# Editing a nanobody against a YezG family immunity protein

How does a binder cover greasy side chains when charged and polar ones sit right beside them? Burying hydrocarbon is favorable, but a polar group stripped of its water needs a new partner. That is the problem posed by this surface of helix, strand and loop on a YezG family immunity protein from Pararhizobium.

Target sequence: MATLDSPAEIYNHVFDALLMLPEGDWLEIHLHADVDDGSVGLTADYRTNTDSTENLDVRKLDHSVSKAIRDLRRIMAGSTGKEWTKAHFLLKRSGEYSVHFD

Starting nanobody: QVQLQESGGGLVQAGGSLRLSCAASGHIDILRVFGWFRQAPGKEREFVGAIITSDGSTSYADSVKDRFTISRDNAKNTVYLEMNNLKPEDTAVYYCAAFFLLDGDVTTASNYNYWGQGTQVTVSS

This is the structural model for those sequences.
Amino acid sequence: MATLDSPAEIYNHVFDALLMLPEGDWLEIHLHADVDDGSVGLTADYRTNTDSTENLDVRKLDHSVSKAIRDLRRIMAGSTGKEWTKAHFLLKRSGEYSVHFD
Amino acid sequence: QVQLQESGGGLVQAGGSLRLSCAASGHIDILRVFGWFRQAPGKEREFVGAIITSDGSTSYADSVKDRFTISRDNAKNTVYLEMNNLKPEDTAVYYCAAFFLLDGDVTTASNYNYWGQGTQVTVSS
């Protein structure tokens, strides 16, 4: 049983799960997380090659994604002292990615 | 999502050669790095070498440099590890691995998202 112990492992896990959601060509996948009081709210969408945005059904994500995001918040709070409440995961088809916290 | 399957392992005498194959299927167009790792009994998994999909550049662990070569075929679905001048210390289970994020260190196993089941290489003296 693998425990995700670093931000890099967590990012890989979250993005790997997101890759399964689009049912067509995609250029960017976005995941928005709202984290408070032991809960995680997720929404997701992707941009197509025709520059349109399509919603993704986050209920199809494995439950381990929400756990990974809670673990990331815990890890960052322990190392940086910062307790963010929002995270934005962006993956481009090129392999470029970003994670922003508020 | 992505499946990796190694083949080509077996028993070989020291000084001999083997070529391992790693067949990739699924969402393979996003993969940016293919790596080979190996694990001998009682040891930690160690980096062997990697190839970058965008430009074909390769890197190798010092212990295998100049003996092992990583290449890809034209279809870009299969990666090879050509092992020459094999030594008993090369005996291990060899794993193919891959990841898709651009900023990951190719020598660090925890950056790799996908792993094959492994193939046994045994080098006898």

Nothing here is measured; every structure and effect is a computed prediction. Each variant is built on the running best and compared with it. Edited residues always belong to the binder, and numbering runs sequentially along each chain rather than by an antibody scheme.

## Y114P

Tyr114 in CDR3 becomes proline. The starting design has no reliably modelled pose, so the tyrosine's contacts are unknown. The edit yields a binder predicted to grip the target less firmly. Its pose is also uncertain, leaving no contacts to explain the loss.

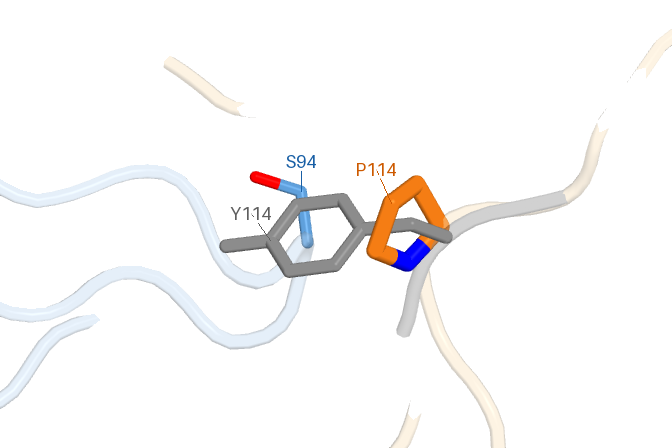
Y114P near target Ser94, with the old binder laid onto the new pose, the old side chain gray, the new one orange and target residues blue. These views use one predicted model apiece and draw its polar contacts as dashes; the discussion ignores those that don't recur across predictions.

## F100T

Phe100 in CDR3, also without assignable contacts, becomes the small, polar threonine. What this produces is weaker predicted binding. The pose stays unresolved, so lost hydrophobic surface is only a guess at the cause.

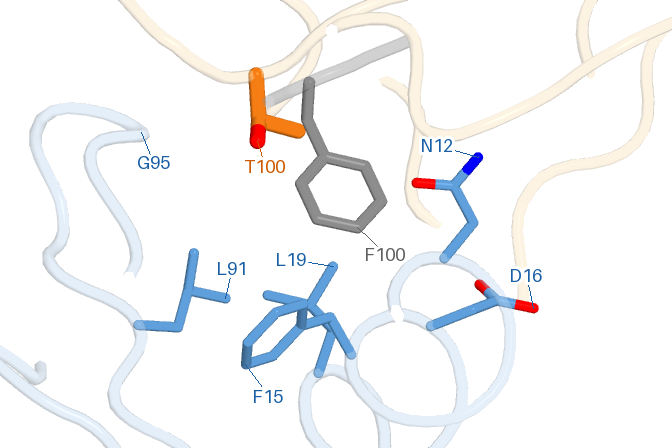
F100T with target Asn12, Phe15, Asp16, Leu19 and Leu91.

## D29T+F100I

Asp29 in CDR1 becomes threonine and Phe100 becomes isoleucine; neither has known partners. The modelled interaction loses strength against the running best. No dependable pose emerges, and the two effects cannot be separated.

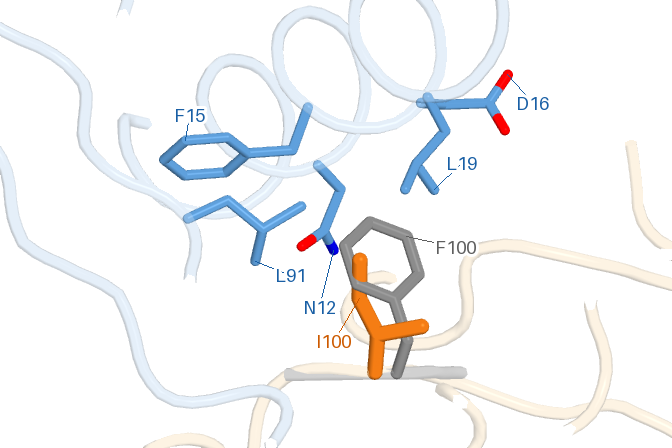
F100I with target Asn12, Phe15, Asp16, Leu19 and Leu91.

## D29P+S110N

Still on the unplaced starting design, Asp29 becomes proline and CDR3 Ser110 becomes asparagine. The pair is a predicted loss for binding. Again there is no trustworthy geometry to interpret, and the start remains the running best.

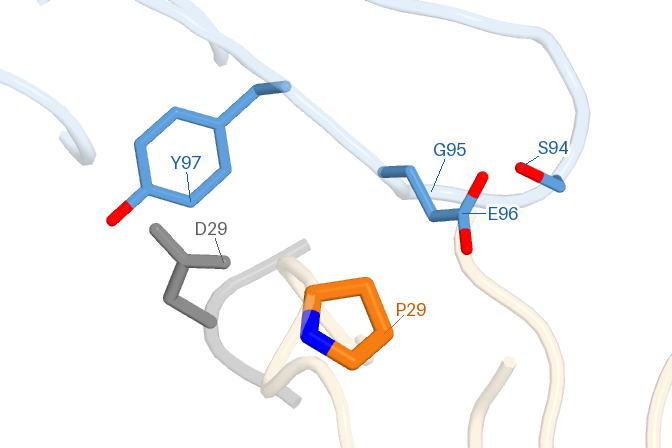
D29P near target Ser94, Gly95, Glu96 and Tyr97, with the old binder laid onto the new pose.

## G104L

Gly104 in CDR3, its contacts unknown, acquires a leucine side chain. The resulting binder is expected to hold the target more firmly, and G104L is carried forward.

A credible pose now appears, though Leu104 only grazes target Asn12 and Tyr97. So little contact hardly explains the gain. Glycine allows many backbone shapes, and replacing it may steady the loop.

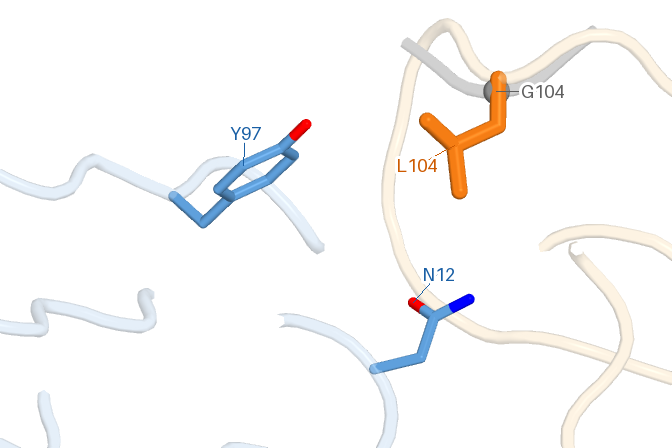
G104L with target Asn12 and Tyr97.

## L101Y+N111L

In CDR3, Leu101 rests against target Asn12, Phe15 and Tyr97, while the backbone of binder Asn111 hydrogen-bonds to that same Asn12. Changing them to tyrosine and leucine produces much weaker predicted binding. The pose is no longer dependable. Tyrosine may be too bulky here, but either edit could contribute.

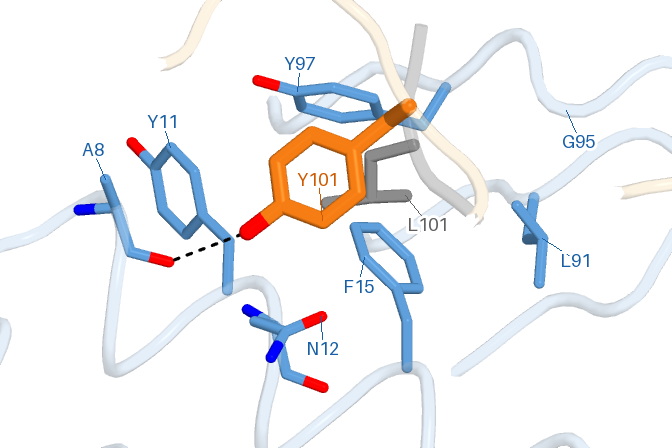
L101Y among target Tyr11, Asn12, Phe15 and Tyr97.

## S110E

Ser110, which lies against target Glu9, becomes glutamate. The computed interaction keeps about the strength of the running best, and the edit is not retained. Glu110 just brushes target Glu9 and Asn12, perhaps staying solvated enough to soften any repulsion between the acids.

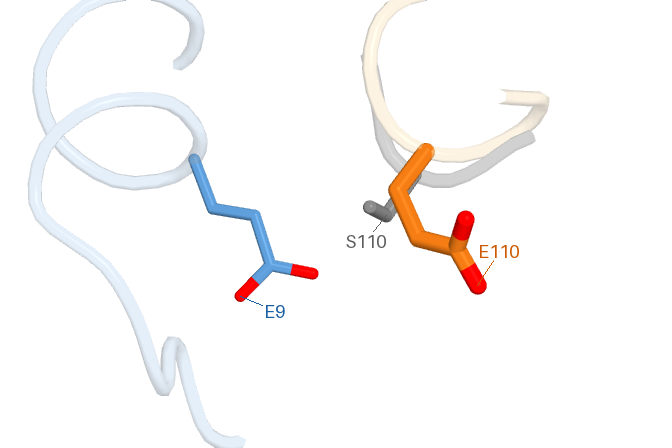
S110E beside target Glu9.

## N111S

Asn111, bonded through its backbone to target Asn12, shrinks to serine. The edit is roughly binding-neutral in the prediction and is not adopted here. Ser111 makes the same hydrogen bond, as is reasonable for a contact that uses no side-chain atoms on the binder.

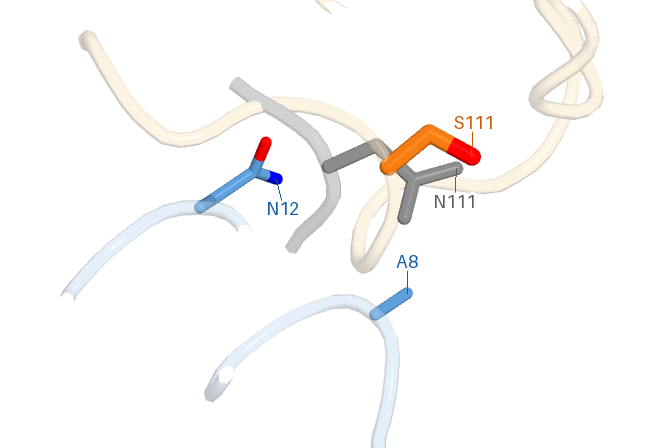
N111S with target Ala8 and Asn12.

## F100L

Phe100 now has identifiable partners: target Phe15, Asp16, Leu19 and Leu91. Swapping it for leucine yields a binder predicted to grip less firmly. The pose becomes uncertain, suggesting that hydrophobicity alone cannot replace the broad, flat ring.

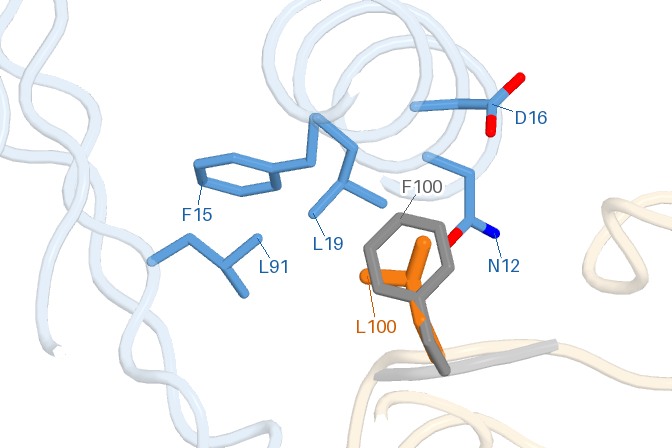
F100L with target Phe15, Asp16, Leu19 and Leu91.

## L101F

Leu101, seated against target Asn12, Phe15 and Tyr97, becomes phenylalanine. The result is far weaker predicted binding. The nanobody loses its defined placement, this time from a single edit. Aromatic neighbors do not guarantee room for another ring, and crowding would also fit the tyrosine variant.

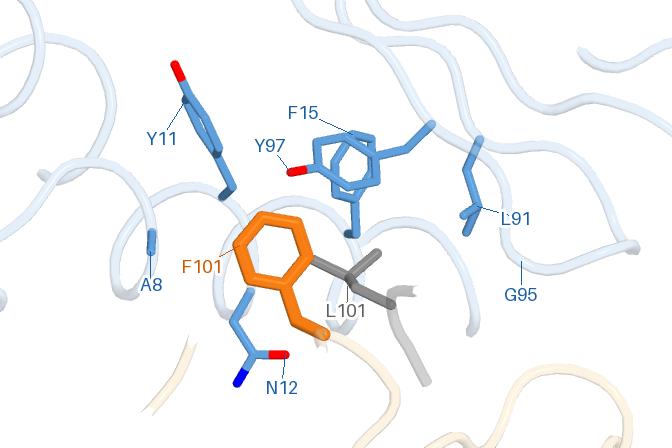
L101F among target Tyr11, Asn12, Phe15 and Tyr97.

## R32I+N113R

Arg32 in CDR1 hydrogen-bonds to the backbone of target Arg93 and Ser94 and leans on the latter. Binder Asn113 in CDR3 touches target Asn12 and bonds to its backbone. With isoleucine and arginine in their respective places, the modelled interaction gains strength, and both edits are kept.

Ile32 only skims target Ser94 and Gly95. Binder Arg113 lies along target Asn12, His13 and Asp16, hydrogen-bonding to the histidine and forming a salt bridge with the aspartate. That charge pairing is a plausible source of the gain, but neither edit is tested alone.

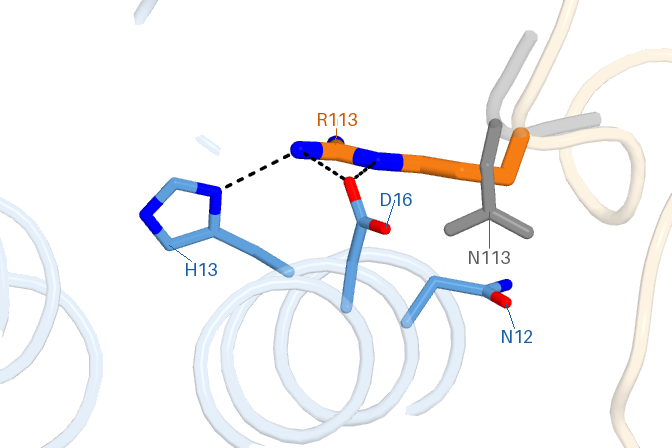
N113R with target Asn12, His13 and Asp16.

## N111S with Ile32 and Arg113 present

Asn111, its backbone still bonded to target Asn12, again becomes serine. This time the edit is a predicted gain for binding and joins the running best.

Ser111 preserves the bond, and the backbone of binder Ser110 now bonds to target Asn12 too. The smaller residue may let the edited loop settle differently. An edit that is neutral in one background can matter in another.

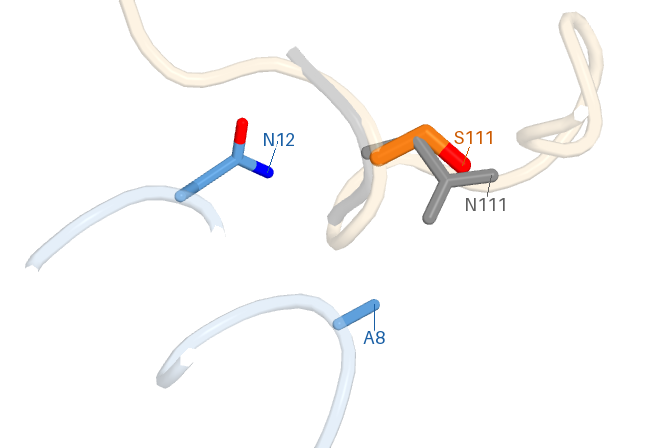
N111S beside target Ala8 and Asn12.

## S110L

Ser110 touches target Glu9 and makes that backbone bond to target Asn12. Leucine here yields a binder expected to grip about as firmly, so serine stays. Leu110 keeps the Glu9 contact but lacks the bond; its extra nonpolar surface may compensate.

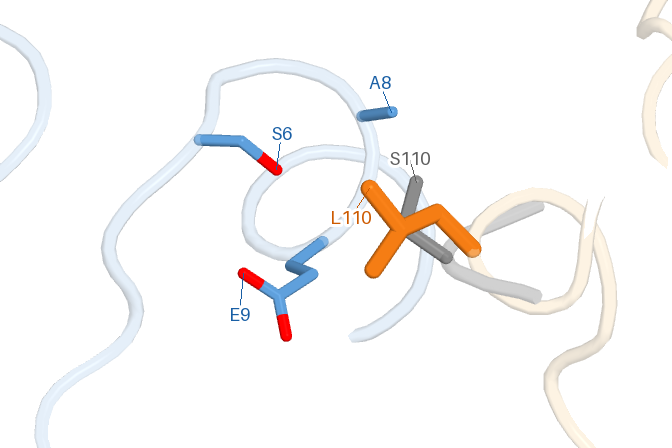
S110L with target Ser6, Ala8 and Glu9.

## H27M

His27 in CDR1, resting on target Met20, becomes methionine. What this produces is tighter predicted binding, and the edit is carried forward. Met27 contacts target Leu19 instead. A flexible, nonpolar chain probably suits this hydrophobic stretch of helix better than a polar imidazole does.

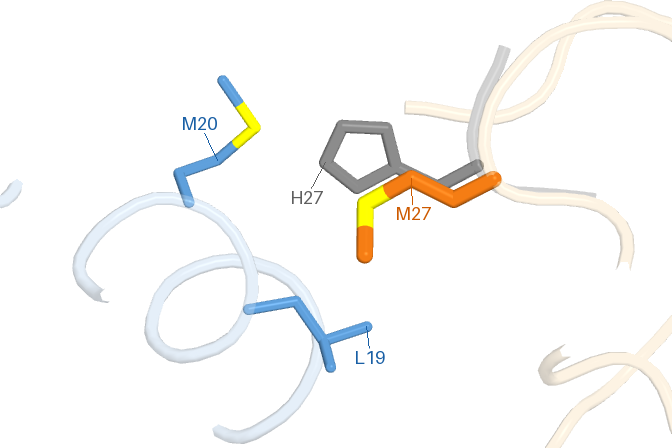
H27M with target Leu19 and Met20.

## F100V

Phe100, covering target Phe15, Asp16 and Leu19, becomes valine. The computed interaction loses a great deal of strength. No reliable pose remains. Short, branched valine probably cannot span the patch, in keeping with the other smaller replacements tried here.

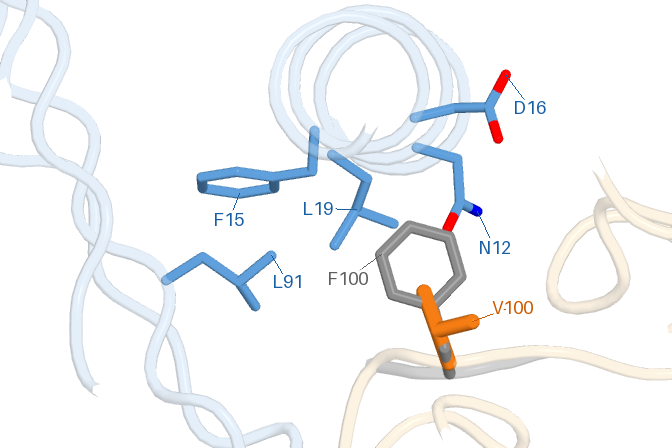
F100V with target Phe15, Asp16, Leu19 and Leu91.

## L101M

Leu101, now nestled among target Tyr11, Asn12, Phe15 and Tyr97, becomes methionine. The edit is a predicted loss for binding.

Met101 touches the same residues, and binder Phe100 even picks up target Leu91, so the contacts do not explain the result. Leucine's compact branched shape may fit better than either a flexible chain or a ring.

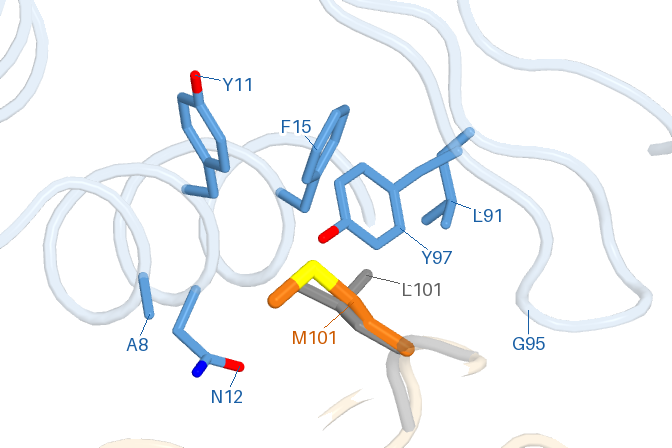
L101M among target Tyr11, Asn12, Phe15 and Tyr97.

## M27H+S110E

Met27, on target Leu19, reverts to histidine. Binder Ser110, touching target Glu9 and bonded to target Asn12, becomes glutamate. This binder is modelled as gripping less firmly than the running best.

His27 returns to target Met20, while Glu110 loses the backbone bond and brings its negative charge close to target Glu9. Either could hurt, though the earlier single edits point toward the reversion.

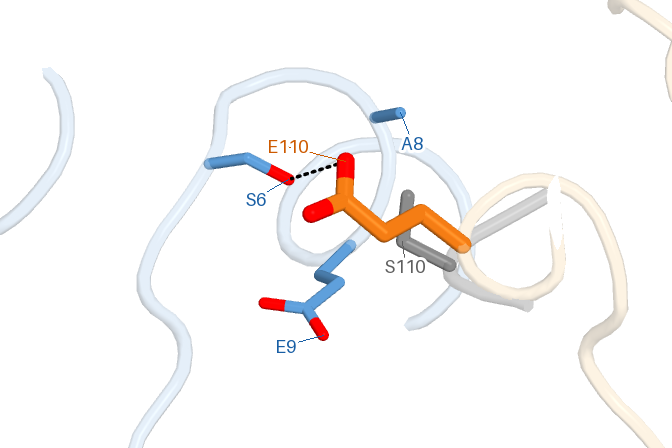
S110E with target Ser6, Ala8 and Glu9.

## I52D+S110E

Ile52 in CDR2, which has no lasting target contact, becomes aspartate. Ser110, engaging target Glu9 and Asn12, again becomes glutamate. Together they leave predicted binding essentially unaltered, and neither is kept.

Asp52 also finds no steady partner. Glu110 sits against the like-charged target Glu9 but retains the backbone bond to target Asn12. The repulsion appears tolerable, although compensation by I52D cannot be excluded.

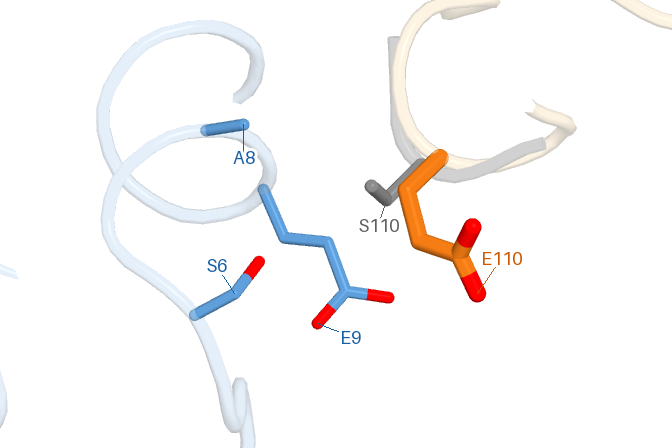
S110E beside target Ser6, Ala8 and Glu9.

## The overall best design

The best design is H27M+R32I+G104L+N111S+N113R. It has a confidently modelled interface and is predicted to bind far better than the start.

Final sequence: QVQLQESGGGLVQAGGSLRLSCAASGMIDILIVFGWFRQAPGKEREFVGAIITSDGSTSYADSVKDRFTISRDNAKNTVYLEMNNLKPEDTAVYYCAAFFLLDLDVTTASSYRYWGQGTQVTVSS

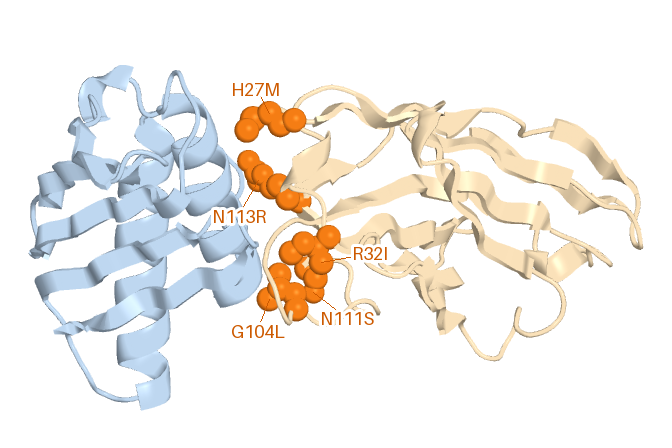
The whole final complex, with the target pale blue, the binder pale orange and side chains that differ from the start as orange spheres.

## What this target wants

The predictions favor a closely fitted hydrophobic center in CDR3. Binder position 100 prefers phenylalanine across target Phe15, Asp16 and Leu19, and position 101 prefers leucine between the target's helical residues and its strand residue Tyr97. Binder Leu102 adds a backbone-to-backbone bond with target Gly95. Methionine at 27 extends the nonpolar cover, and leucine is favored over glycine at 104, possibly for loop shape.

Around that center, the predictions favor partners for the target's polar groups. Target Asp16 receives a salt bridge from binder Arg113, which arrives together with Ile32, and hydrogen bonds from binder Gln1 and Tyr114. Target Asn12 bonds to the backbone of binder Ser110 and Ser111. Serine is preferred at 111 in this setting, whereas 110 tolerates leucine or glutamate without benefiting.

The changes to avoid, on these predictions, are smaller residues at binder position 100, aromatic rings or methionine at 101, a return to histidine at 27 and proline at 114.